Researcher: The target is the NTF2 domain of nuclear RNA export factor 1 from Drosophila melanogaster.

Its sequence is: VVRQFLDQYFRIFDSGNRQALLDAYHEKAMLSISMPSASQAGRLNSFWKFNRNLRRLLNGEENRTRNLKYGRLACVSTLDEWPKTQHDRRTFTVDLTIYNTSMMVFTVTGLFKELNDETNNPASMELYDVRHFARTYVVVPQNNGFCIRNETIFI

The starting minibinder, 66 residues long, is: SFKPILSKPEFIEFMEELLLLRAADRLLPPGSTGRERIRMAAQFSPERKERARRVAERIVEQMFNS

Structure prediction before any mutation:
Amino acid sequence: VVRQFLDQYFRIFDSGNRQALLDAYHEKAMLSISMPSASQAGRLNSFWKFNRNLRRLLNGEENRTRNLKYGRLACVSTLDEWPKTQHDRRTFTVDLTIYNTSMMVFTVTGLFKELNDETNNPASMELYDVRHFARTYVVVPQNNGFCIRNETIFI
Amino acid sequence: SFKPILSKPEFIEFMEELLLLRAADRLLPPGSTGRERIRMAAQFSPERKERARRVAERIVEQMFNS
């Protein structure tokens, strides 16, 4: 069941039509996306800076870009702006973070390819940037099912 | 349109699987792969799997009744 959920969610996400995920989100869902700042994103893999810069990123907010969105429409619209992706589900690890009688929290980590939509670079045959992600989901009941109350994406 | 993530029965199974994966992770050395955790979770006794199922059922029922 865990694999079936991940397959369905990420297949839709990877399709690029993320508006189709709208019903998965609570009316008052919150979304947080954290990623390396543009000044550091292109150099993370070239100088072992990734490990050393990660310590600096934890100490300085200006080294990472963070978006915070409130409401299911804003959450899905923000996700819909993401370039087309291809998640490698063979790399996924799922961890149960916490649960109680009100909510369940789990984290998915893995790799994905992000389409490089540079129209000026037709020589880019791969058309992808490979990224690591961690997504934490807070899931609560709504109506006759369960929905995402909060999602945190760390890249 | 996309249906809600999981129905109540599906969520019970979802939580059971995650409880077993968490139990497997606690028994494995640090740095173990996700594949190793899945393999260990699959090897748990029927009795341990039944206990995880009952925990999932209790928690999910309480979520729905709260």

Where does it sit?

Modeller: Across strands carrying the target's Asp95, Leu96, Tyr99, Met104 and Phe146, and against neighbouring helices and loops. Every structure and binding effect here is computed rather than measured. Each mutant is built on, and compared with, the best design so far, called the reference.

Researcher: Is a mutant with phenylalanine 11 to alanine, aspartate 25 to arginine, glycine 34 to leucine and arginine 35 to alanine a stronger or weaker binder than the start?

Modeller: Far stronger, by prediction, and it becomes the reference. Binder Asp25 sits near the target's like-charged Asp95, whereas Arg25 forms a salt bridge with it. That plausibly helps, though no mutation is isolated. Binder Ala11 keeps target Phe146 but loses Met104 and Val139, while the new Leu34 and Ala35 only graze the surface.

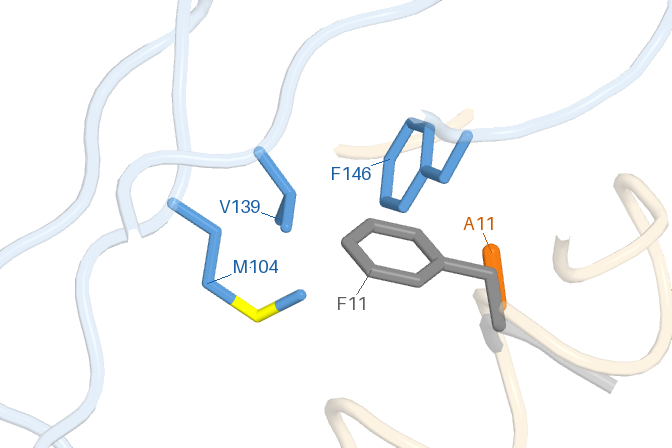
Phenylalanine 11 to alanine beside target Met104, Val139 and Phe146, with the old side chain gray, the new one orange and target residues blue. Only one of the repeated predictions is pictured each time, with dashes for its possible hydrogen bonds; the description keeps to bonds found in a majority of the models.

Researcher: Would phenylalanine 14 to tryptophan, leucine 34 to tryptophan, glutamine 62 to tyrosine and methionine 63 to glutamate be an upgrade?

Modeller: No, a large predicted downgrade, with no reliable placement on the target. In the reference, binder Phe14 and Met63 occupy largely nonpolar patches, which may not accept extra bulk or charge.

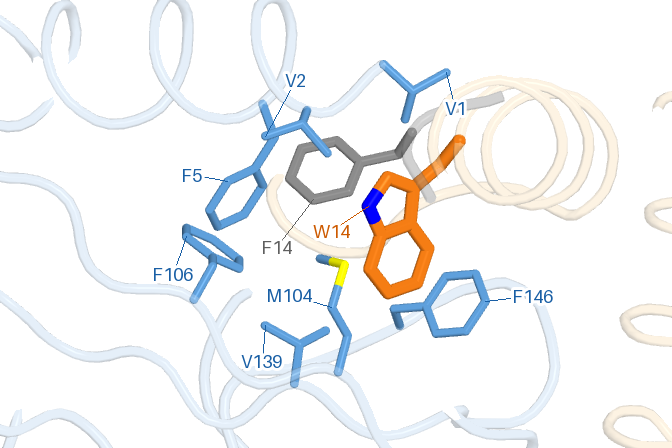
Phenylalanine 14 to tryptophan, with target Val2, Phe5 and Phe106.

Researcher: How would leucine 18 to methionine, leucine 19 to valine and phenylalanine 64 to threonine change engagement?

Modeller: They weaken it in the model. Binder Met18 keeps leucine's partners, but the shorter Val19 loses target Leu96, and binder Thr64 retains only target Phe146. Thinner hydrophobic packing may be responsible.

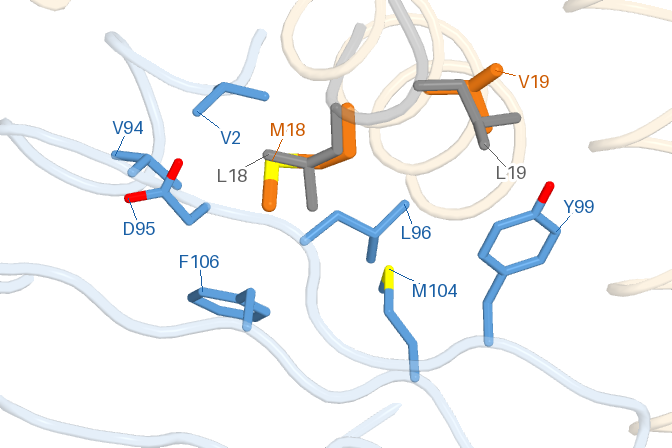
Leucine 18 to methionine and leucine 19 to valine, with target Leu96 and Tyr99.

Researcher: Is binding stronger or weaker with lysine 3 to arginine, isoleucine 5 to phenylalanine, methionine 15 to phenylalanine and glutamine 62 to glutamate?

Modeller: Neither, it is predicted about on par with the reference. The ring at binder position 5 reaches target Phe5, Phe106 and Phe146, and the one at 15 adds target Leu96. Contacts lost elsewhere may offset those gains.

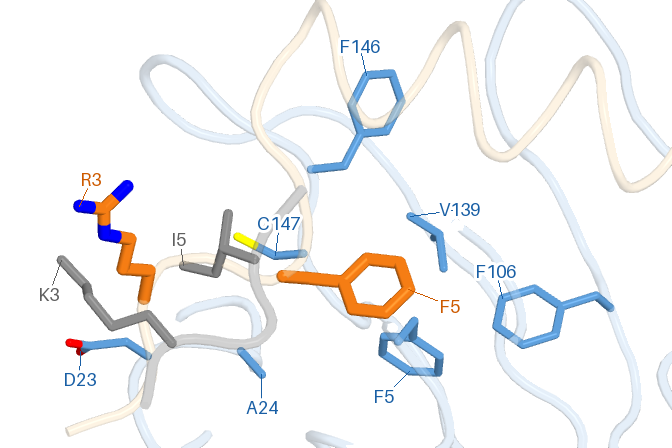
Isoleucine 5 to phenylalanine and lysine 3 to arginine, with target Phe5, Ala24 and Phe146.

Researcher: Suppose the mutations are isoleucine 38 to glutamate, phenylalanine 64 to alanine and serine 66 to glutamine. An upgrade?

Modeller: Yes, a predicted upgrade, and all three carry forward. Binder Ile38 hardly reaches target Arg3, whereas glutamate forms a salt bridge with it. That pairing may outweigh the packing lost with the binder's Phe64 ring. Binder Gln66 makes little contact.

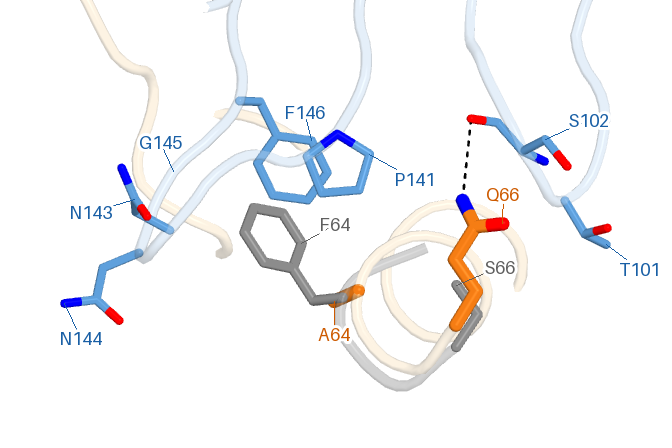
Phenylalanine 64 to alanine and serine 66 to glutamine, with target Thr101, Pro141 and Phe146.

Researcher: What do phenylalanine 14 to threonine, arginine 37 to isoleucine and glutamine 62 to glutamate do to engagement?

Modeller: They are expected to weaken it greatly. Binder position 14 trades target Val1, Val2, Phe5 and Phe106 for Met104 alone, and position 37 loses its salt bridge to target Asp95. These are likelier causes than binder Glu62, which keeps its contact and also appears in a neutral mutant.

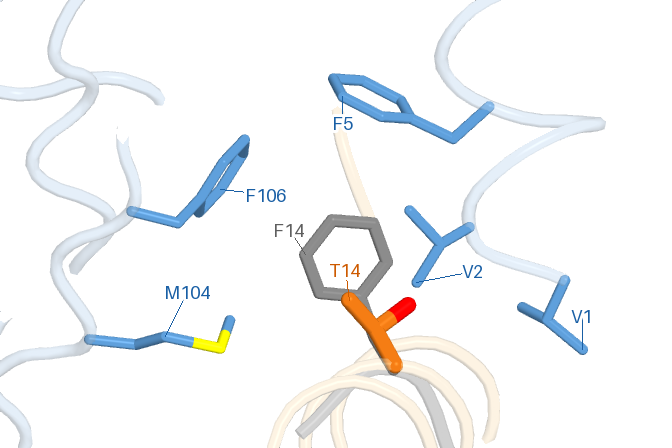
Phenylalanine 14 to threonine, with target Val2, Phe5, Met104 and Phe106.

Researcher: Is the mutant with glutamate 16 to alanine, leucine 34 to phenylalanine and arginine 37 to lysine stronger or weaker?

Modeller: About level in the predictions, so the reference stays. Binder Lys37 preserves the bridge to target Asp95, suggesting either positive side chain serves. Binder Phe34 adds packing against target Val2, Leu6 and Val94 without evident benefit, and position 16 stays off the interface.

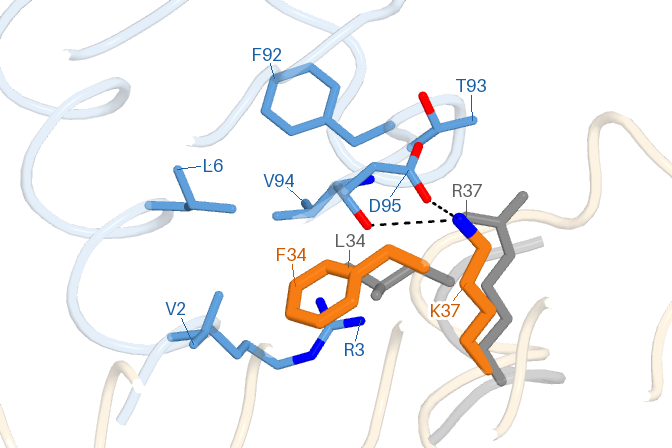
Leucine 34 to phenylalanine and arginine 37 to lysine, with target Arg3, Val94 and Asp95.

Researcher: Would proline 4 to asparagine, serine 7 to valine and alanine 11 to tryptophan upgrade binding?

Modeller: No, the model gives a downgrade. Binder Pro4 rests on target Asp23 and Ala24, and asparagine lets go of both. Binder Trp11 gains target Met104, Phe106 and Val139, but its bulk, or the loss of proline's rigidity, may unsettle the binder's opening loop.

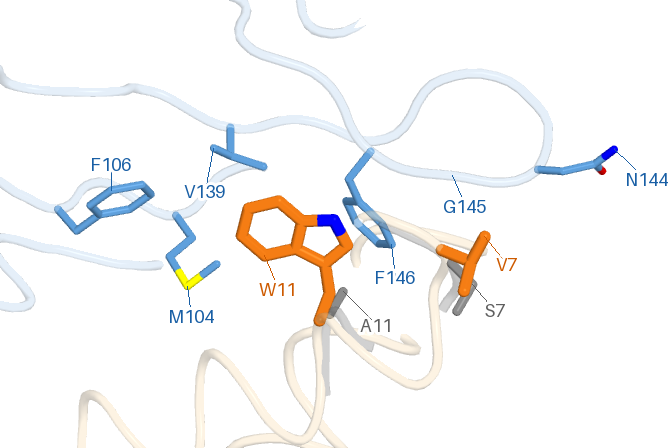
Alanine 11 to tryptophan and serine 7 to valine, with target Met104, Val139 and Phe146.

Researcher: How does engagement respond to lysine 3 to alanine, valine 55 to glutamate and isoleucine 59 to valine?

Modeller: It strengthens slightly in the predictions, making this the reference. Binder Glu55 keeps valine's packing against target Tyr99 and adds a hydrogen bond, a plausible fit for a ring bearing a hydroxyl. Binder Val59 retains that tyrosine but loses target Asn100, and binder Ala3 merely brushes the surface.

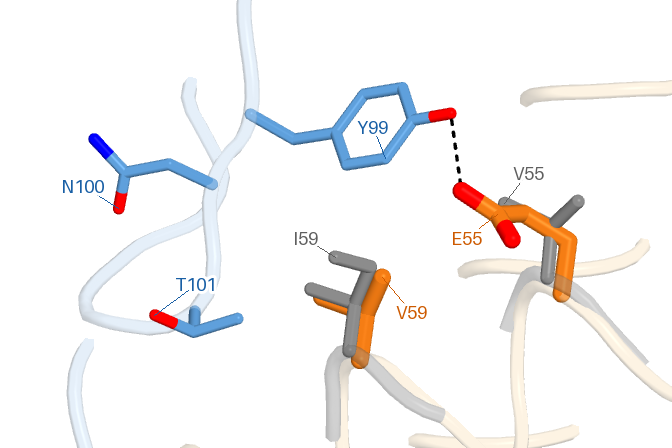
Isoleucine 59 to valine and valine 55 to glutamate, with target Tyr99 and Asn100.

Researcher: Is a mutant carrying leucine 34 to aspartate, valine 59 to phenylalanine and methionine 63 to leucine stronger or weaker?

Modeller: Far weaker, as modelled. Unlike methionine, binder Leu63 misses target Thr101, Met103 and Met104, although binder Phe59 now reaches the last two. Binder Asp34 brings negative charge toward target Asp95, whose bridge to binder Arg37 disappears. Either disruption could matter.

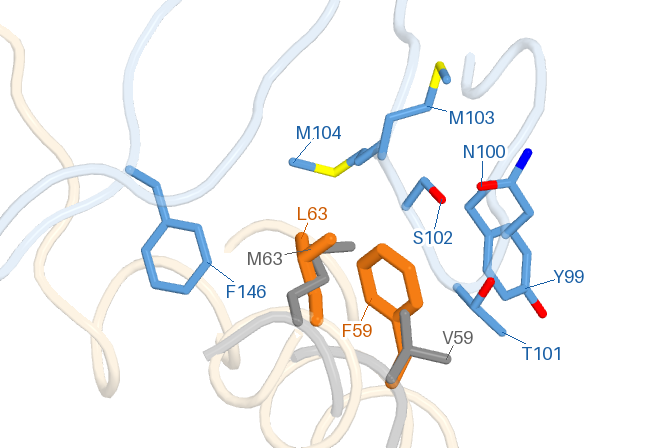
Methionine 63 to leucine and valine 59 to phenylalanine, with target Tyr99, Met103 and Met104.

Researcher: Suppose the changes are alanine 3 to tyrosine, glutamate 55 to arginine and methionine 63 to asparagine. Is that an upgrade?

Modeller: No, a steep computed downgrade, and the complex is too uncertain for reading new contacts. Short, polar asparagine probably cannot replace binder Met63's packing, and arginine may disturb the hydrogen bond to target Tyr99.

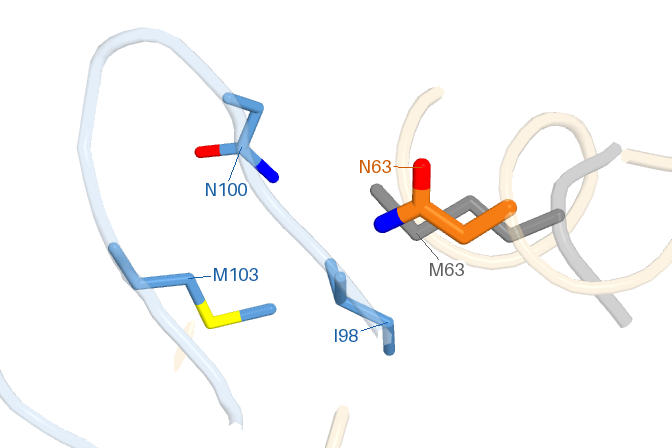
Methionine 63 to asparagine, with the old binder laid onto the new pose beside target Ile98, Asn100 and Met103.

Researcher: How would phenylalanine 14 to tyrosine, leucine 18 to isoleucine, glutamine 62 to asparagine and methionine 63 to leucine affect engagement?

Modeller: They sharply weaken predicted engagement, leaving no dependable bound arrangement. The swaps look conservative, but an added hydroxyl or altered branching may fit poorly where binder Phe14, Leu18 and Met63 meet nonpolar surface.

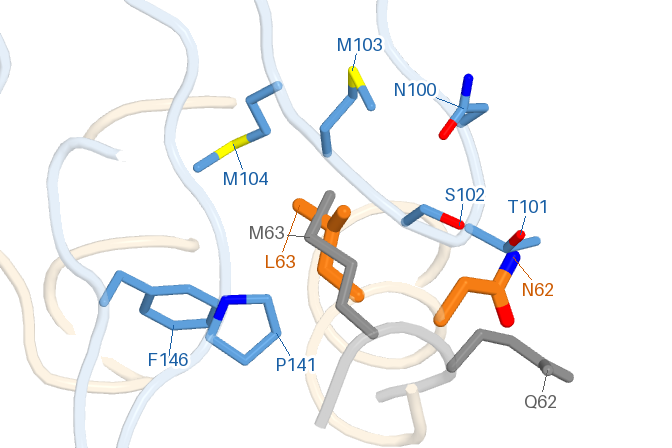
Methionine 63 to leucine and glutamine 62 to asparagine, with target Thr101, Met103 and Pro141.

Researcher: Is binding stronger or weaker with alanine 3 to tryptophan, alanine 11 to leucine, glutamate 17 to tryptophan and glutamine 66 to threonine?

Modeller: Neither, it is expected to roughly match the reference, which stays. Binder Trp3 spreads over the target's helices, and binder Leu11 adds target Met104 and Val139. Position 17, however, gives up hydrogen bonds to the backbone of target Val1 and Val2, so the effects may cancel.

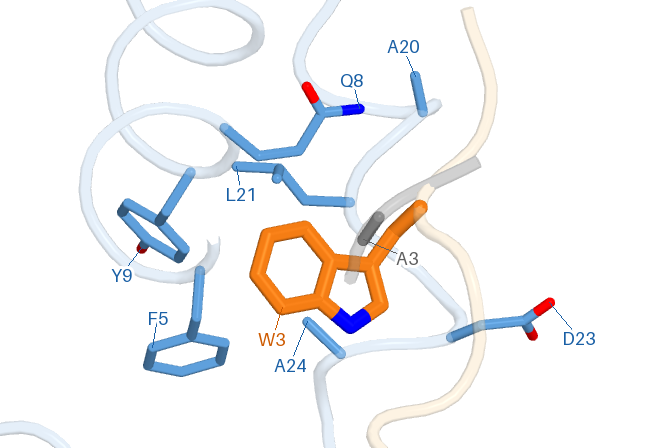
Alanine 3 to tryptophan, with target Phe5, Gln8, Tyr9 and Ala24.

Researcher: Would proline 4 to threonine, glutamate 17 to tryptophan, leucine 18 to isoleucine and methionine 63 to valine be an upgrade?

Modeller: No, a major predicted downgrade, without a trustworthy structure to explain it. Binder Trp17 also occurs in a neutral mutant, so suspicion falls on the others, especially valine, which lacks methionine's reach.

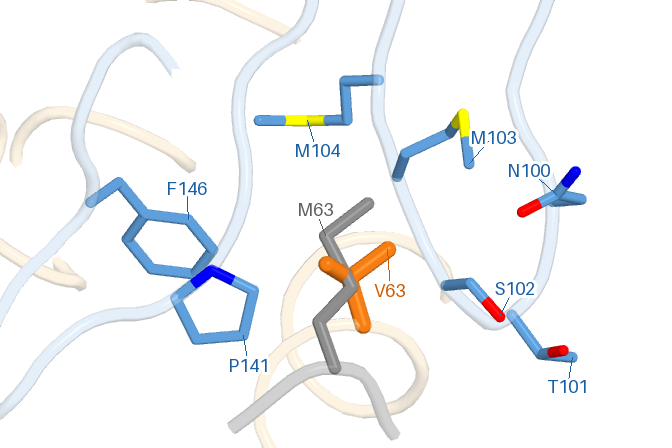
Methionine 63 to valine, with target Met103, Met104 and Phe146.

Researcher: How do leucine 6 to valine, serine 7 to tryptophan and lysine 8 to leucine change engagement?

Modeller: They weaken it, by prediction. Target Phe146 loses its backbone hydrogen bond with binder position 6 and its packing with position 8. Binder Trp7 meets that residue and bonds to the backbone of target Asn144, apparently without compensating.

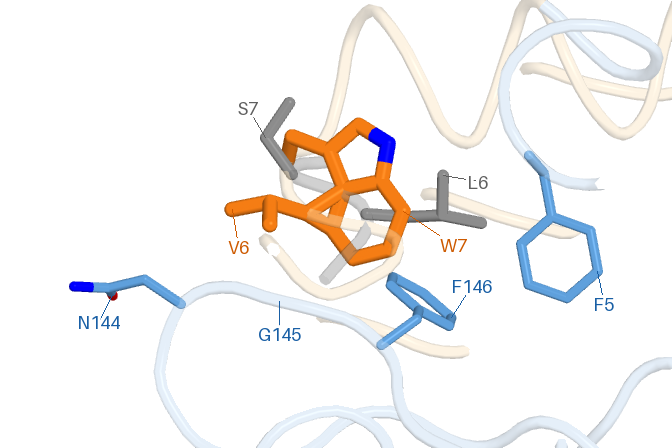
Serine 7 to tryptophan and leucine 6 to valine, with target Asn144, Gly145 and Phe146.

Researcher: Which design ranks highest overall?

Modeller: The current reference, predicted to bind far better than the start. It carries Ala3, Ala11, Arg25, Leu34, Ala35, Glu38, Glu55, Val59, Ala64 and Gln66.

Its sequence is: SFAPILSKPEAIEFMEELLLLRAARRLLPPGSTLAERERMAAQFSPERKERARREAERVVEQMANQ

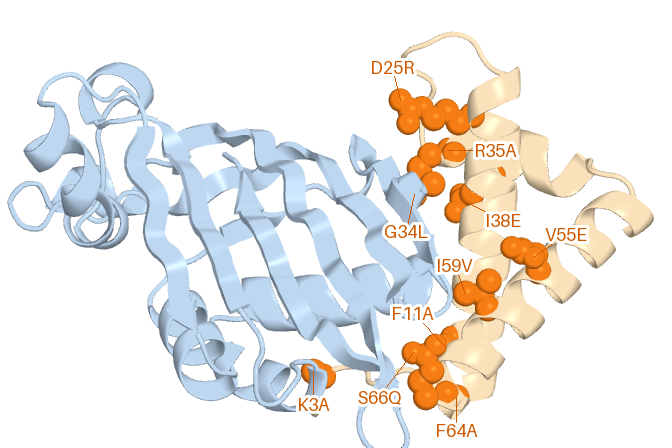
The final complex, with the target pale blue, the binder pale orange and side chains that differ from the start as orange spheres.

Researcher: What does this target want from a binder?

Modeller: The predictions favor a closely fitted hydrophobic centre: binder Phe14 and Leu18 against target Val2 and Phe106, binder Met15 and Leu19 against target Leu96 and Tyr99, and the binder's long, flexible Met63 among target Met103, Met104 and Phe146.

Around it, they favor positive side chains at binder positions 25 and 37 for target Asp95, a negative one at 38 for target Arg3, and perhaps a hydrogen-bonding partner at 55 for target Tyr99. They also favor keeping binder Leu6's backbone paired with target Phe146.

They disfavor negative charge near target Asp95, and extra aromatic bulk brings no dependable gain. Above all, every mutant replacing binder Phe14 or Met63 is predicted to be far worse. Since the mutations come in groups, each position's role remains an inference.